The target is a DUF4307 domain-containing protein from Actinomycetes, possibly a single domain of it.

Target sequence: MSTMAQRGAVTWRLILATASAIGVVSVTAWYFFGQSEPTPWNKPARVDGAVVQLTYTGSECRDGARADVDEDPKRVTITVRETVRAMSCSDVGVSYDIHVRLDAPLGDRELVDGACQMPKYAHYIVCGQNKTTVEPISR

Starting nanobody, numbered sequentially along the chain: QVQLQESGGGLVEAGGSLRLSCLGSGLILSRYEMGWFRQAPGKEREFVASIDGGISRTNYADSVKGRFTISRDNAKNTVYLQMSSLKPEDTAVYYCAGQRFRKPAVWGQGTQVTVSS

Predicted structure:
Amino acid sequence: MSTMAQRGAVTWRLILATASAIGVVSVTAWYFFGQSEPTPWNKPARVDGAVVQLTYTGSECRDGARADVDEDPKRVTITVRETVRAMSCSDVGVSYDIHVRLDAPLGDRELVDGACQMPKYAHYIVCGQNKTTVEPISR
Amino acid sequence: QVQLQESGGGLVEAGGSLRLSCLGSGLILSRYEMGWFRQAPGKEREFVASIDGGISRTNYADSVKGRFTISRDNAKNTVYLQMSSLKPEDTAVYYCAGQRFRKPAVWGQGTQVTVSS
């Protein structure tokens, strides 16, 4: 009787701890890795030193966005990724802002839209230039 | 049925000006990102200018910046390309294109621009 009660209490605590850990990992993974899609950003980008201000046209059902940055000595590639968890949404585009801080000032490096390098998006009007046009951030 | 119709092309001397027009038919162009592209003989189509559907943000190819201006008149459902300081290398067929969010682009038939030296 006491052996079954002690096993029940320990097993229940391990089940609760395991279920909680799985729950946290699952929610975290879904939040960060679920249903993200690259999206081309609008040109020109606005730049002040190491700060890049972008806008892009995204879903009105957007849950979030992030910018993936790859910096090389000659090039900075920024890929905006949008998360939309809704199963369906209208095809109405909405303008969103996203701010990106680089590890070093942009300088003379080429700024590239990573989404425009993907075949699915390469034919978008916003991907029409080989190099991204930049403008200073208005003060 | 033609949904985008370019006009205003022609022959012009170097240093001259032309204004291209792109009329929407059955499309509300204020809801589209609009662009001008050009294709010279034996070359790939290249970007010239674009204007956003919402806030009228413009973008230009480096080769035309300062010389060309894209604009729109929503009341006339028309997008314009004002071309100034034209050069022989601007000679091409000019195409208007429109794109809604996550839809394929719609293209016009093109209008010829010829710049004589």
């Amino acid at each position: 009787m006491s052996t079954m009660a002690q096993r029940g209490a320990v097993t229940w605590r391990l089940i609760l701890a395991t279920a909680s850990a799985i729950g946290v990992v699952s929610v975290t993974a879904w939040y960060f890795f679920g249903q993200s899609e690259p999206t081309p950003w609008n040109k020109p980008a606005r730049v002040d030193g190491a700060v890049v201000q972008l806008t892009y046209t995204g879903s009105e059902c957007r849950d979030g966005a992030r910018a993936d940055v790859d910096e090389d000595p000659k090039r900075v590639t920024i890929t905006v990724r949008e998360t939309v968890r809704a199963m369906s949404c209208s095809d109405v585009g909405v303008s969103y802002d996203i701010h990106v801080r680089l590890d070093a000032p942009l300088g003379d490096r080429e700024l590239v839209d990573g989404a425009c390098q993907m075949p699915k998006y390469a034919h978008y009007i916003v991907c029409g230039q080989n190099k991204t046009t930049v403008e200073p951030i208005s003060r | 049925q033609v949904q985008l119709q370019e006009s205003g092309g022609g022959l012009v001397e170097a240093g001259g000006s032309l204004r291209l027009s792109c009329l929407g038919s059955g499309l509300i162009l204020s809801r589209y990102e609009m662009g001008w592209f050009r294709q010279a003989p034996g070359k790939e189509r290249e970007f010239v200018a674009s204007i956003d559907g919402g806030i009228s943000r413009t973008n230009y190819a480096d080769s035309v910046k300062g010389r060309f201006t894209i604009s729109r008149d929503n009341a006339k459902n028309t997008v314009y390309l004002q071309m100034s300081s034209l050069k022989p290398e601007d000679t091409a067929v000019y195409y208007c294109a429109g794109q809604r969010f996550r839809k394929p682009a719609v293209w016009g038939q093109g209008t010829q621009v010829t710049v004589s030296s």

Every structure and outcome described here comes from computational prediction, and none has been measured.

The first variant is Ile55Thr, in CDR2 of the nanobody, where the isoleucine has no consistent contact with the target. The substitution is predicted to be helpful, and the variant becomes the best design so far. The threonine itself only grazes target Ser95, but other contacts change. The nanobody's Asp52 now hydrogen-bonds to target Asn42, which its Arg57 stops leaning on, and its Ala97 reaches target Ile125. A smaller, more polar residue may let the loop settle differently, so the benefit is probably indirect.

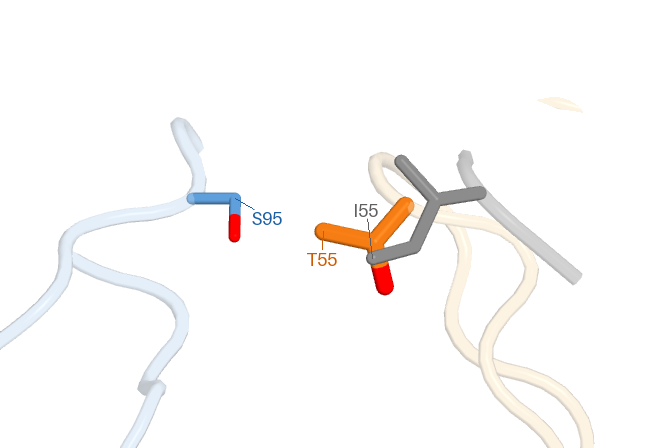
Ile55Thr beside target Ser95, with the old side chain in gray, the new one in orange and target residues in blue. In every panel, a dashed line is a polar contact in that particular model; the description keeps to bonds found in a majority of the models.

With Thr55 in place, the next substitution is Asn59Phe, also in CDR2. The asparagine lies against target Lys43 and Pro44 and hydrogen-bonds to target Gln129 and Thr133. This change is computed to be strongly unfavorable and is dropped. Phenylalanine still touches Lys43, Pro44 and Gln129, but its ring can make neither hydrogen bond. The nanobody's Phe37 also loses target Ile125 and Gly128, and its Arg57 loses a hydrogen bond to target Thr55. A new bond from nanobody Glu33 to the backbone of target Val126 does not make up for this. The site seems to need a compact polar group, and the ring's bulk may push neighboring parts of the interface apart.

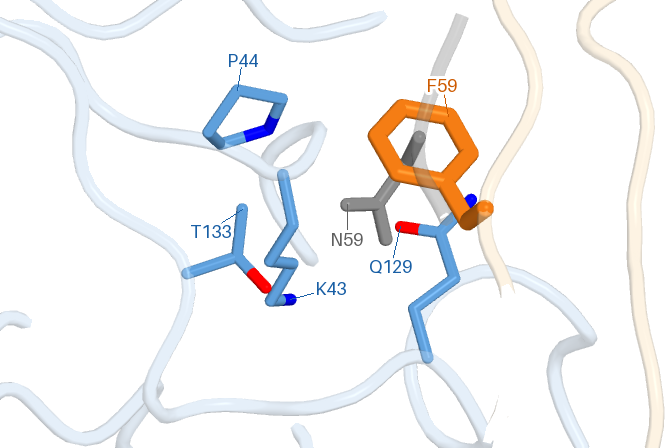
Asn59Phe with target Lys43, Pro44, Gln129 and Thr133.

Phe101Thr alters CDR3, where the phenylalanine covers target Thr57, Gly58, Ser59 and Gly93. It is predicted to be very harmful, so the phenylalanine stays. Threonine touches Gly58 and hydrogen-bonds to the target backbone at Thr57 and Gly58, but the nanobody shifts on the target. Its Arg31 comes up against target Val92 and forms a main-chain hydrogen bond with Gly93, while its Phe37 loses target Gly128 and its Asn59 loses the bond to target Thr133. Glycines leave the backbone exposed as a surface on which a ring can lie, and a small polar side chain apparently cannot replace that coverage.

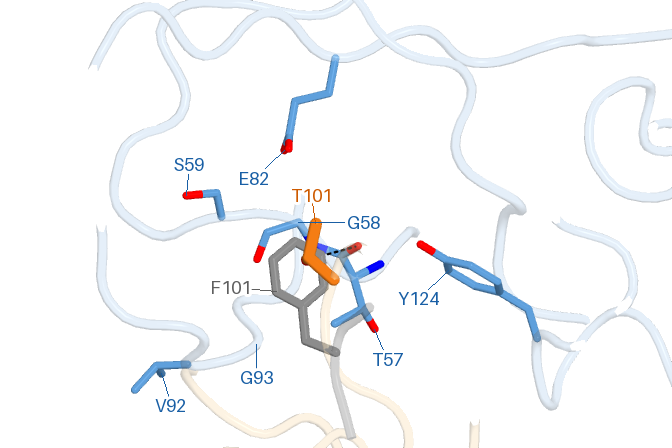
Phe101Thr with target Thr57, Gly58, Ser59, Glu82, Val92, Gly93 and Tyr124.

Back in CDR2, Arg57Leu replaces an arginine that hydrogen-bonds to target Thr55 and to the backbone of target Pro44, while sitting near the like charge of target Arg46. The exchange is predicted to be harmless, but brings no gain and is not kept. Leucine rests against target Lys43 and Pro44. Elsewhere, nanobody Lys103 meets target Asp91 and nanobody Asp52 loses its bond to target Asn42. Nonpolar contact and relief from charge repulsion may roughly pay for the missing hydrogen bonds.

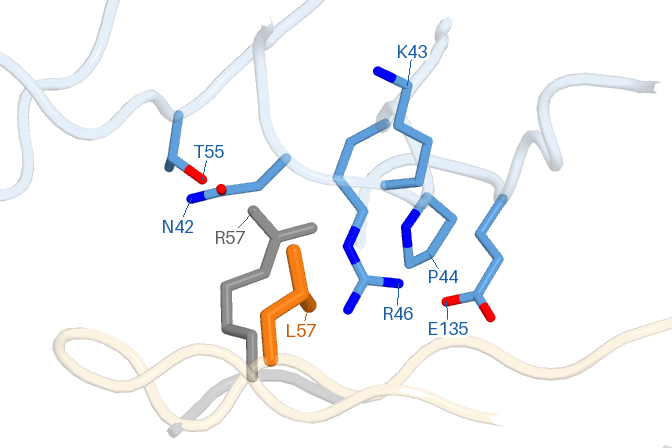
Arg57Leu with target Asn42, Lys43, Pro44, Arg46, Thr55 and Glu135.

Asn59Asp returns to the CDR2 asparagine that contacts target Lys43 and Pro44 and bonds to Gln129 and Thr133. The computed effect is neutral, and asparagine is retained. Aspartate reproduces all of these interactions, and nanobody Lys103 again touches target Asp91. Set beside the phenylalanine result, this suggests that size and hydrogen bonding matter here, whereas a negative charge makes little difference, even next to a target lysine.

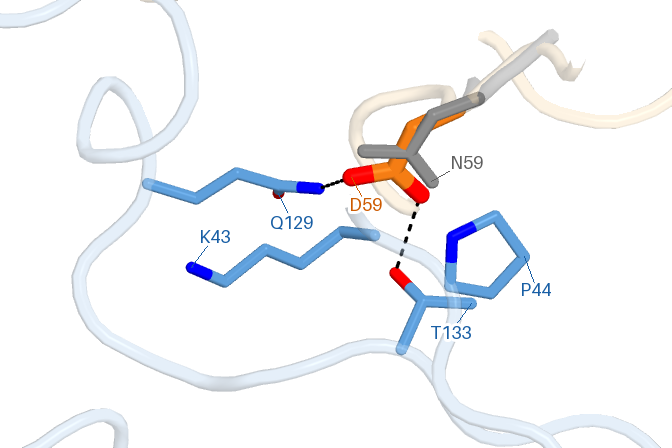
Asn59Asp with target Lys43, Pro44, Gln129 and Thr133.

The next variant is Thr58Pro/Ala105Pro. In CDR2, Thr58 only brushes target Lys43 and Pro44, and in CDR3, Ala105 has no lasting contact with the target. Together the substitutions are computed to be favorable, and both are carried into the best design so far. Pro58 keeps the same faint contacts, and Pro105 just reaches target His123. The nanobody's Phe101 adds target Val92, while its Arg57 gives up the hydrogen bond to target Thr55. These small changes hardly explain the gain. Proline restricts the backbone and might steady either loop, but the effect cannot be assigned to one substitution.

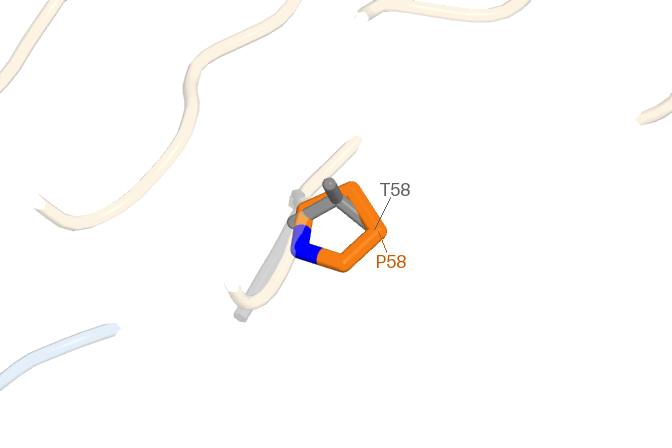
Thr58Pro, with no target residue close enough to be drawn.

Phe101Trp enlarges the CDR3 ring, which now spans target Thr57, Gly58, Ser59, Val92 and Gly93. The prediction is that this is harmful, and it is discarded. Tryptophan holds on to Gly58 and Ser59 but loses Thr57, Val92 and Gly93. Despite its larger surface it covers less of the target, probably because the fused rings cannot lie in the same orientation. Being aromatic is evidently not enough at this position.

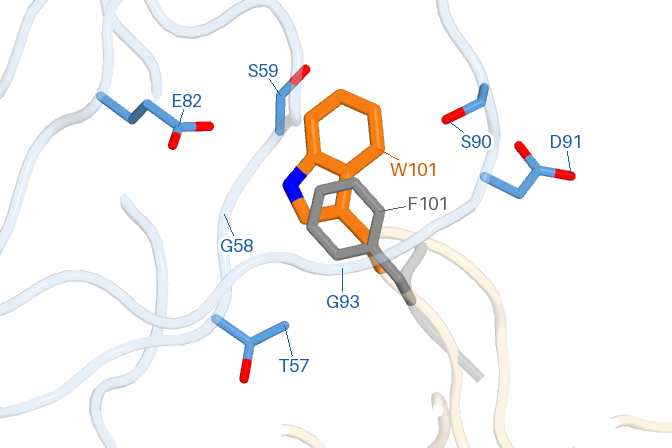
Phe101Trp with target Thr57, Gly58, Ser59, Glu82, Ser90, Asp91 and Gly93.

In CDR1, Arg31Ile replaces an arginine that makes only glancing contact with target Val92. This is predicted to be harmless, with no improvement to carry forward. Isoleucine finds no steady partner on the target. The position appears to lie at the rim of the interface, where neither a positive charge nor a branched nonpolar group has much to do.

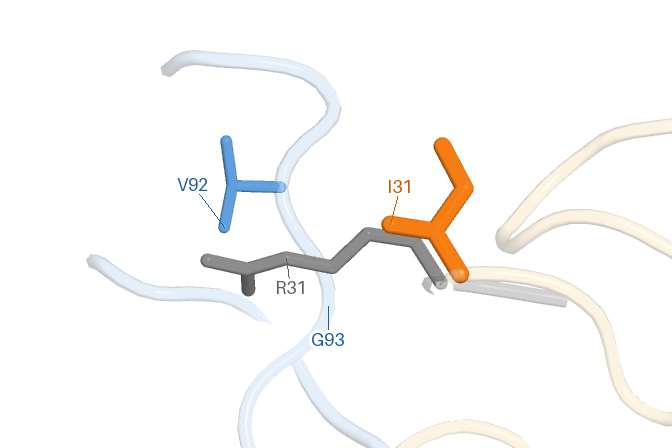
Arg31Ile with target Val92 and Gly93.

Asp52Asn removes the charge from a CDR2 residue that lies against target Asn42 and hydrogen-bonds to it. The variant is computed to be about as favorable as the best design so far, which keeps its aspartate. Asparagine preserves the hydrogen bond, though not the close packing. Since the partner is a neutral amide that can both donate and accept, the charge is probably dispensable.

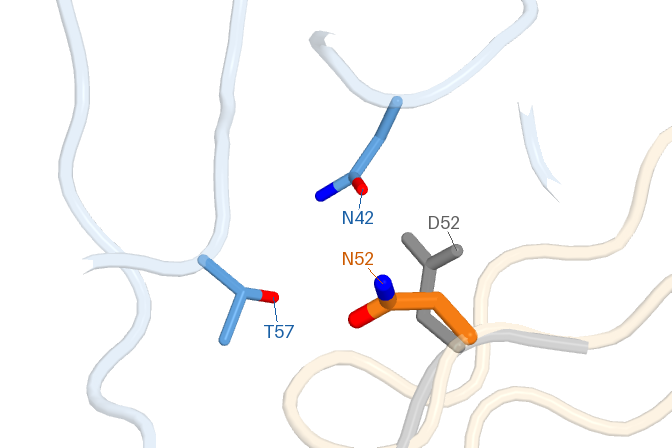
Asp52Asn with target Asn42 and Thr57.

Pro105Leu revisits the CDR3 proline that skims target His123. Its predicted effect is neutral, and the proline remains. Leucine makes fuller contact with His123 and reaches target Ile125, and nanobody Lys103 forms a salt bridge with target Asp91. However, nanobody Ala97 loses Ile125, so the gains and losses may cancel. The result also suggests that proline's rigidity is not essential at this position.

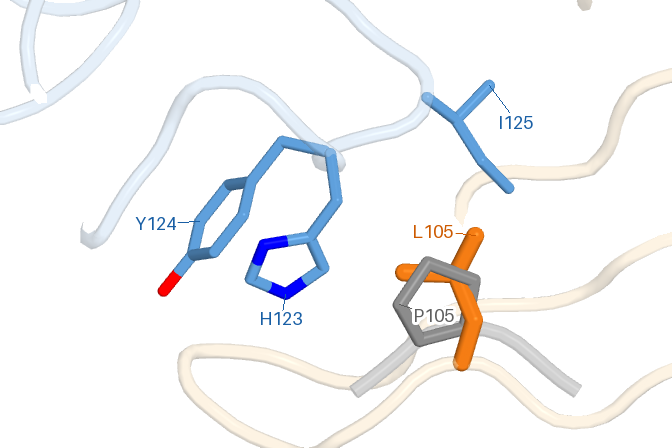
Pro105Leu with target His123, Tyr124 and Ile125.

Arg31Ile/Phe101Tyr changes both the CDR1 arginine that grazes target Val92 and the CDR3 ring lying over target Thr57, Gly58, Ser59, Val92 and Gly93. The pair is predicted to be harmless but no better, and neither is adopted. Ile31 again makes no regular contact. Tyrosine covers nearly the same patch as phenylalanine, exchanging Val92 for Asp91, and hydrogen-bonds to target Glu82. Next door, nanobody Arg102 gains a bond to the backbone of target Pro38. Because Arg31Ile alone changes little, tyrosine is probably a near-equal substitute. The six-membered ring seems to be what fits, and the hydroxyl may gain only about as much as it gives up in leaving water.

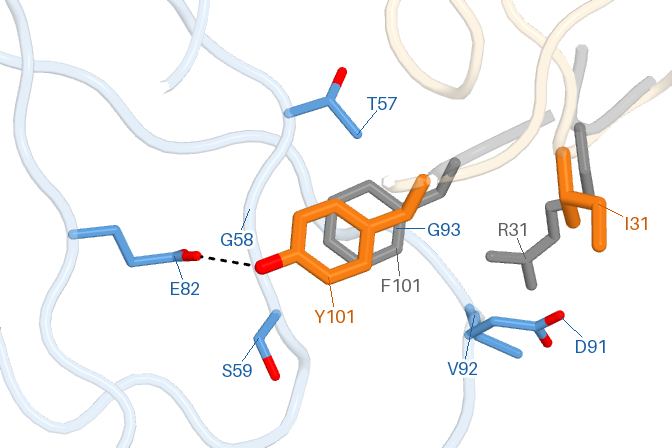
Phe101Tyr and Arg31Ile with target Thr57, Gly58, Ser59, Glu82, Asp91, Val92 and Gly93.

Ser50Ala takes the hydroxyl off a CDR2 residue in slight contact with target Ile125. It is computed to be unfavorable, and serine is kept. Alanine touches Ile125 just as lightly, but nanobody Asp52 loses both its packing and its hydrogen bond with target Asn42, and nanobody Asn59 loses its bond to target Gln129. The serine may therefore help to organize CDR2 and hold these polar side chains in place, a role that its own contact with the target would not reveal.

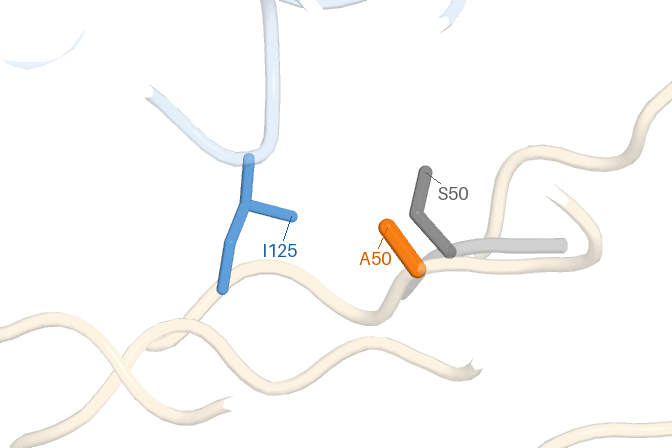
Ser50Ala with target Ile125.

Gly54Ile adds a side chain to CDR2 where the glycine only just meets target Ser95. This substitution is predicted to be helpful, and it joins the best design so far. Isoleucine lies across target Thr57, Gly93, Val94 and Ser95, while nanobody Asp52 eases away from target Asn42. The branched nonpolar group probably fills empty space over these target strands. It shares Thr57 and Gly93 with the nanobody's Phe101, extending the patch that the ring already covers.

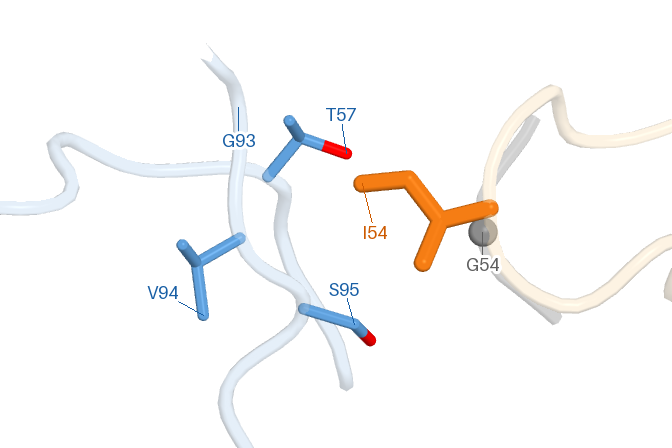
Gly54Ile with target Thr57, Gly93, Val94 and Ser95.

At the base of CDR3, Ala97Pro replaces an alanine that sits against target Ile125. The change is computed to be neither favorable nor unfavorable and is left out. Proline makes the same contact, so either small nonpolar residue seems adequate here.

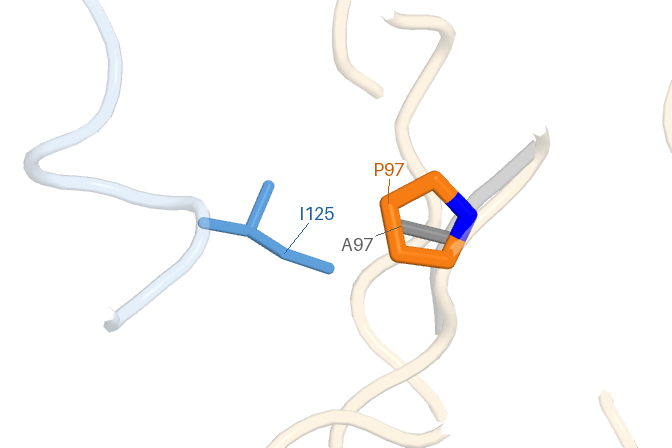
Ala97Pro with target Ile125.

Glu33Asp shortens a CDR1 side chain that rests on target Ile125 and Val126. It is predicted to be harmless, though without benefit, so glutamate stays. Aspartate only brushes those residues. In addition, nanobody Phe37 loses target Ile125, and nanobody Ile54 loses target Thr57 and Gly93. The contacts do not explain why this thinner interface fares about equally well.

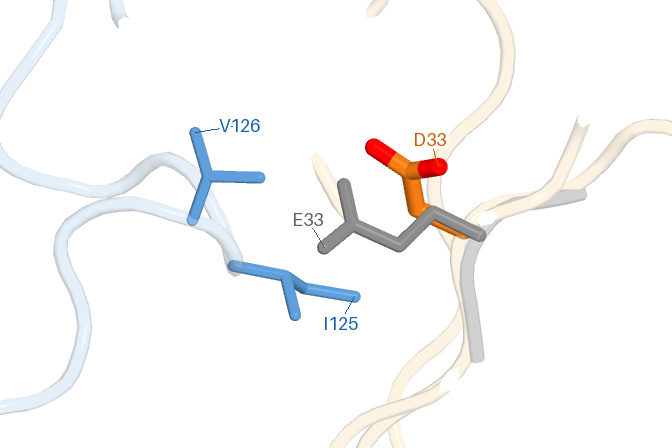
Glu33Asp with target Ile125 and Val126.

The best design overall carries Gly54Ile/Ile55Thr/Thr58Pro/Ala105Pro. It is computed to be far more favorable than the starting nanobody, and its interface is predicted with confidence.

Final sequence: QVQLQESGGGLVEAGGSLRLSCLGSGLILSRYEMGWFRQAPGKEREFVASIDGITSRPNYADSVKGRFTISRDNAKNTVYLQMSSLKPEDTAVYYCAGQRFRKPPVWGQGTQVTVSS

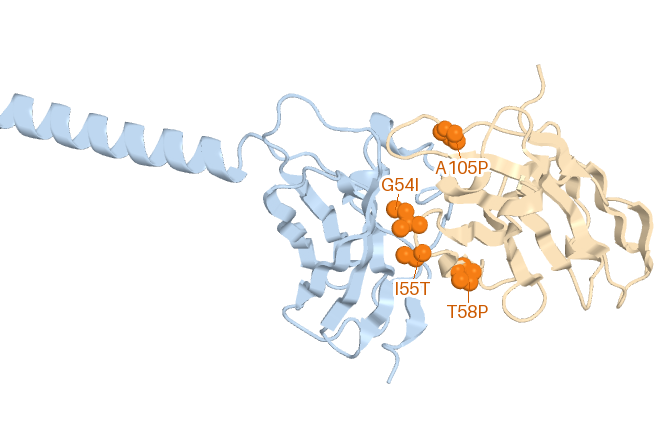
The final complex, with the target in pale blue, the nanobody in pale orange and the side chains that differ from the start as orange spheres.

The predictions favor a binder that covers the target surface around Thr57 to Ser59 and Asp91 to Ser95. On the nanobody, that means phenylalanine or probably tyrosine at 101, with a branched nonpolar residue such as isoleucine at 54. They also favor asparagine or aspartate at 59, hydrogen-bonding to target Gln129 and Thr133, with Ser50 as likely support. Threonine is preferred to isoleucine at 55, and prolines at 58 and 105 help as a pair.

The target loop from Tyr124 to Gln129 provides another contact area, met by the nanobody's Glu33, Phe37, Phe47, Ala97 and Gln99, the last bonding to the backbone of target Ile125. Nanobody Arg102 forms salt bridges with target Glu37 and Glu82, and nanobody Arg57 forms one with target Glu135. Positions 37, 47, 99 and 102 of the nanobody are not varied, so their needs remain untested, while 31, 33, 52, 57, 97 and 105 each tolerate an alternative. The changes that the predictions argue against are a bulky nonpolar ring at 59, a small polar residue or an oversized ring at 101, and loss of the hydroxyl at 50.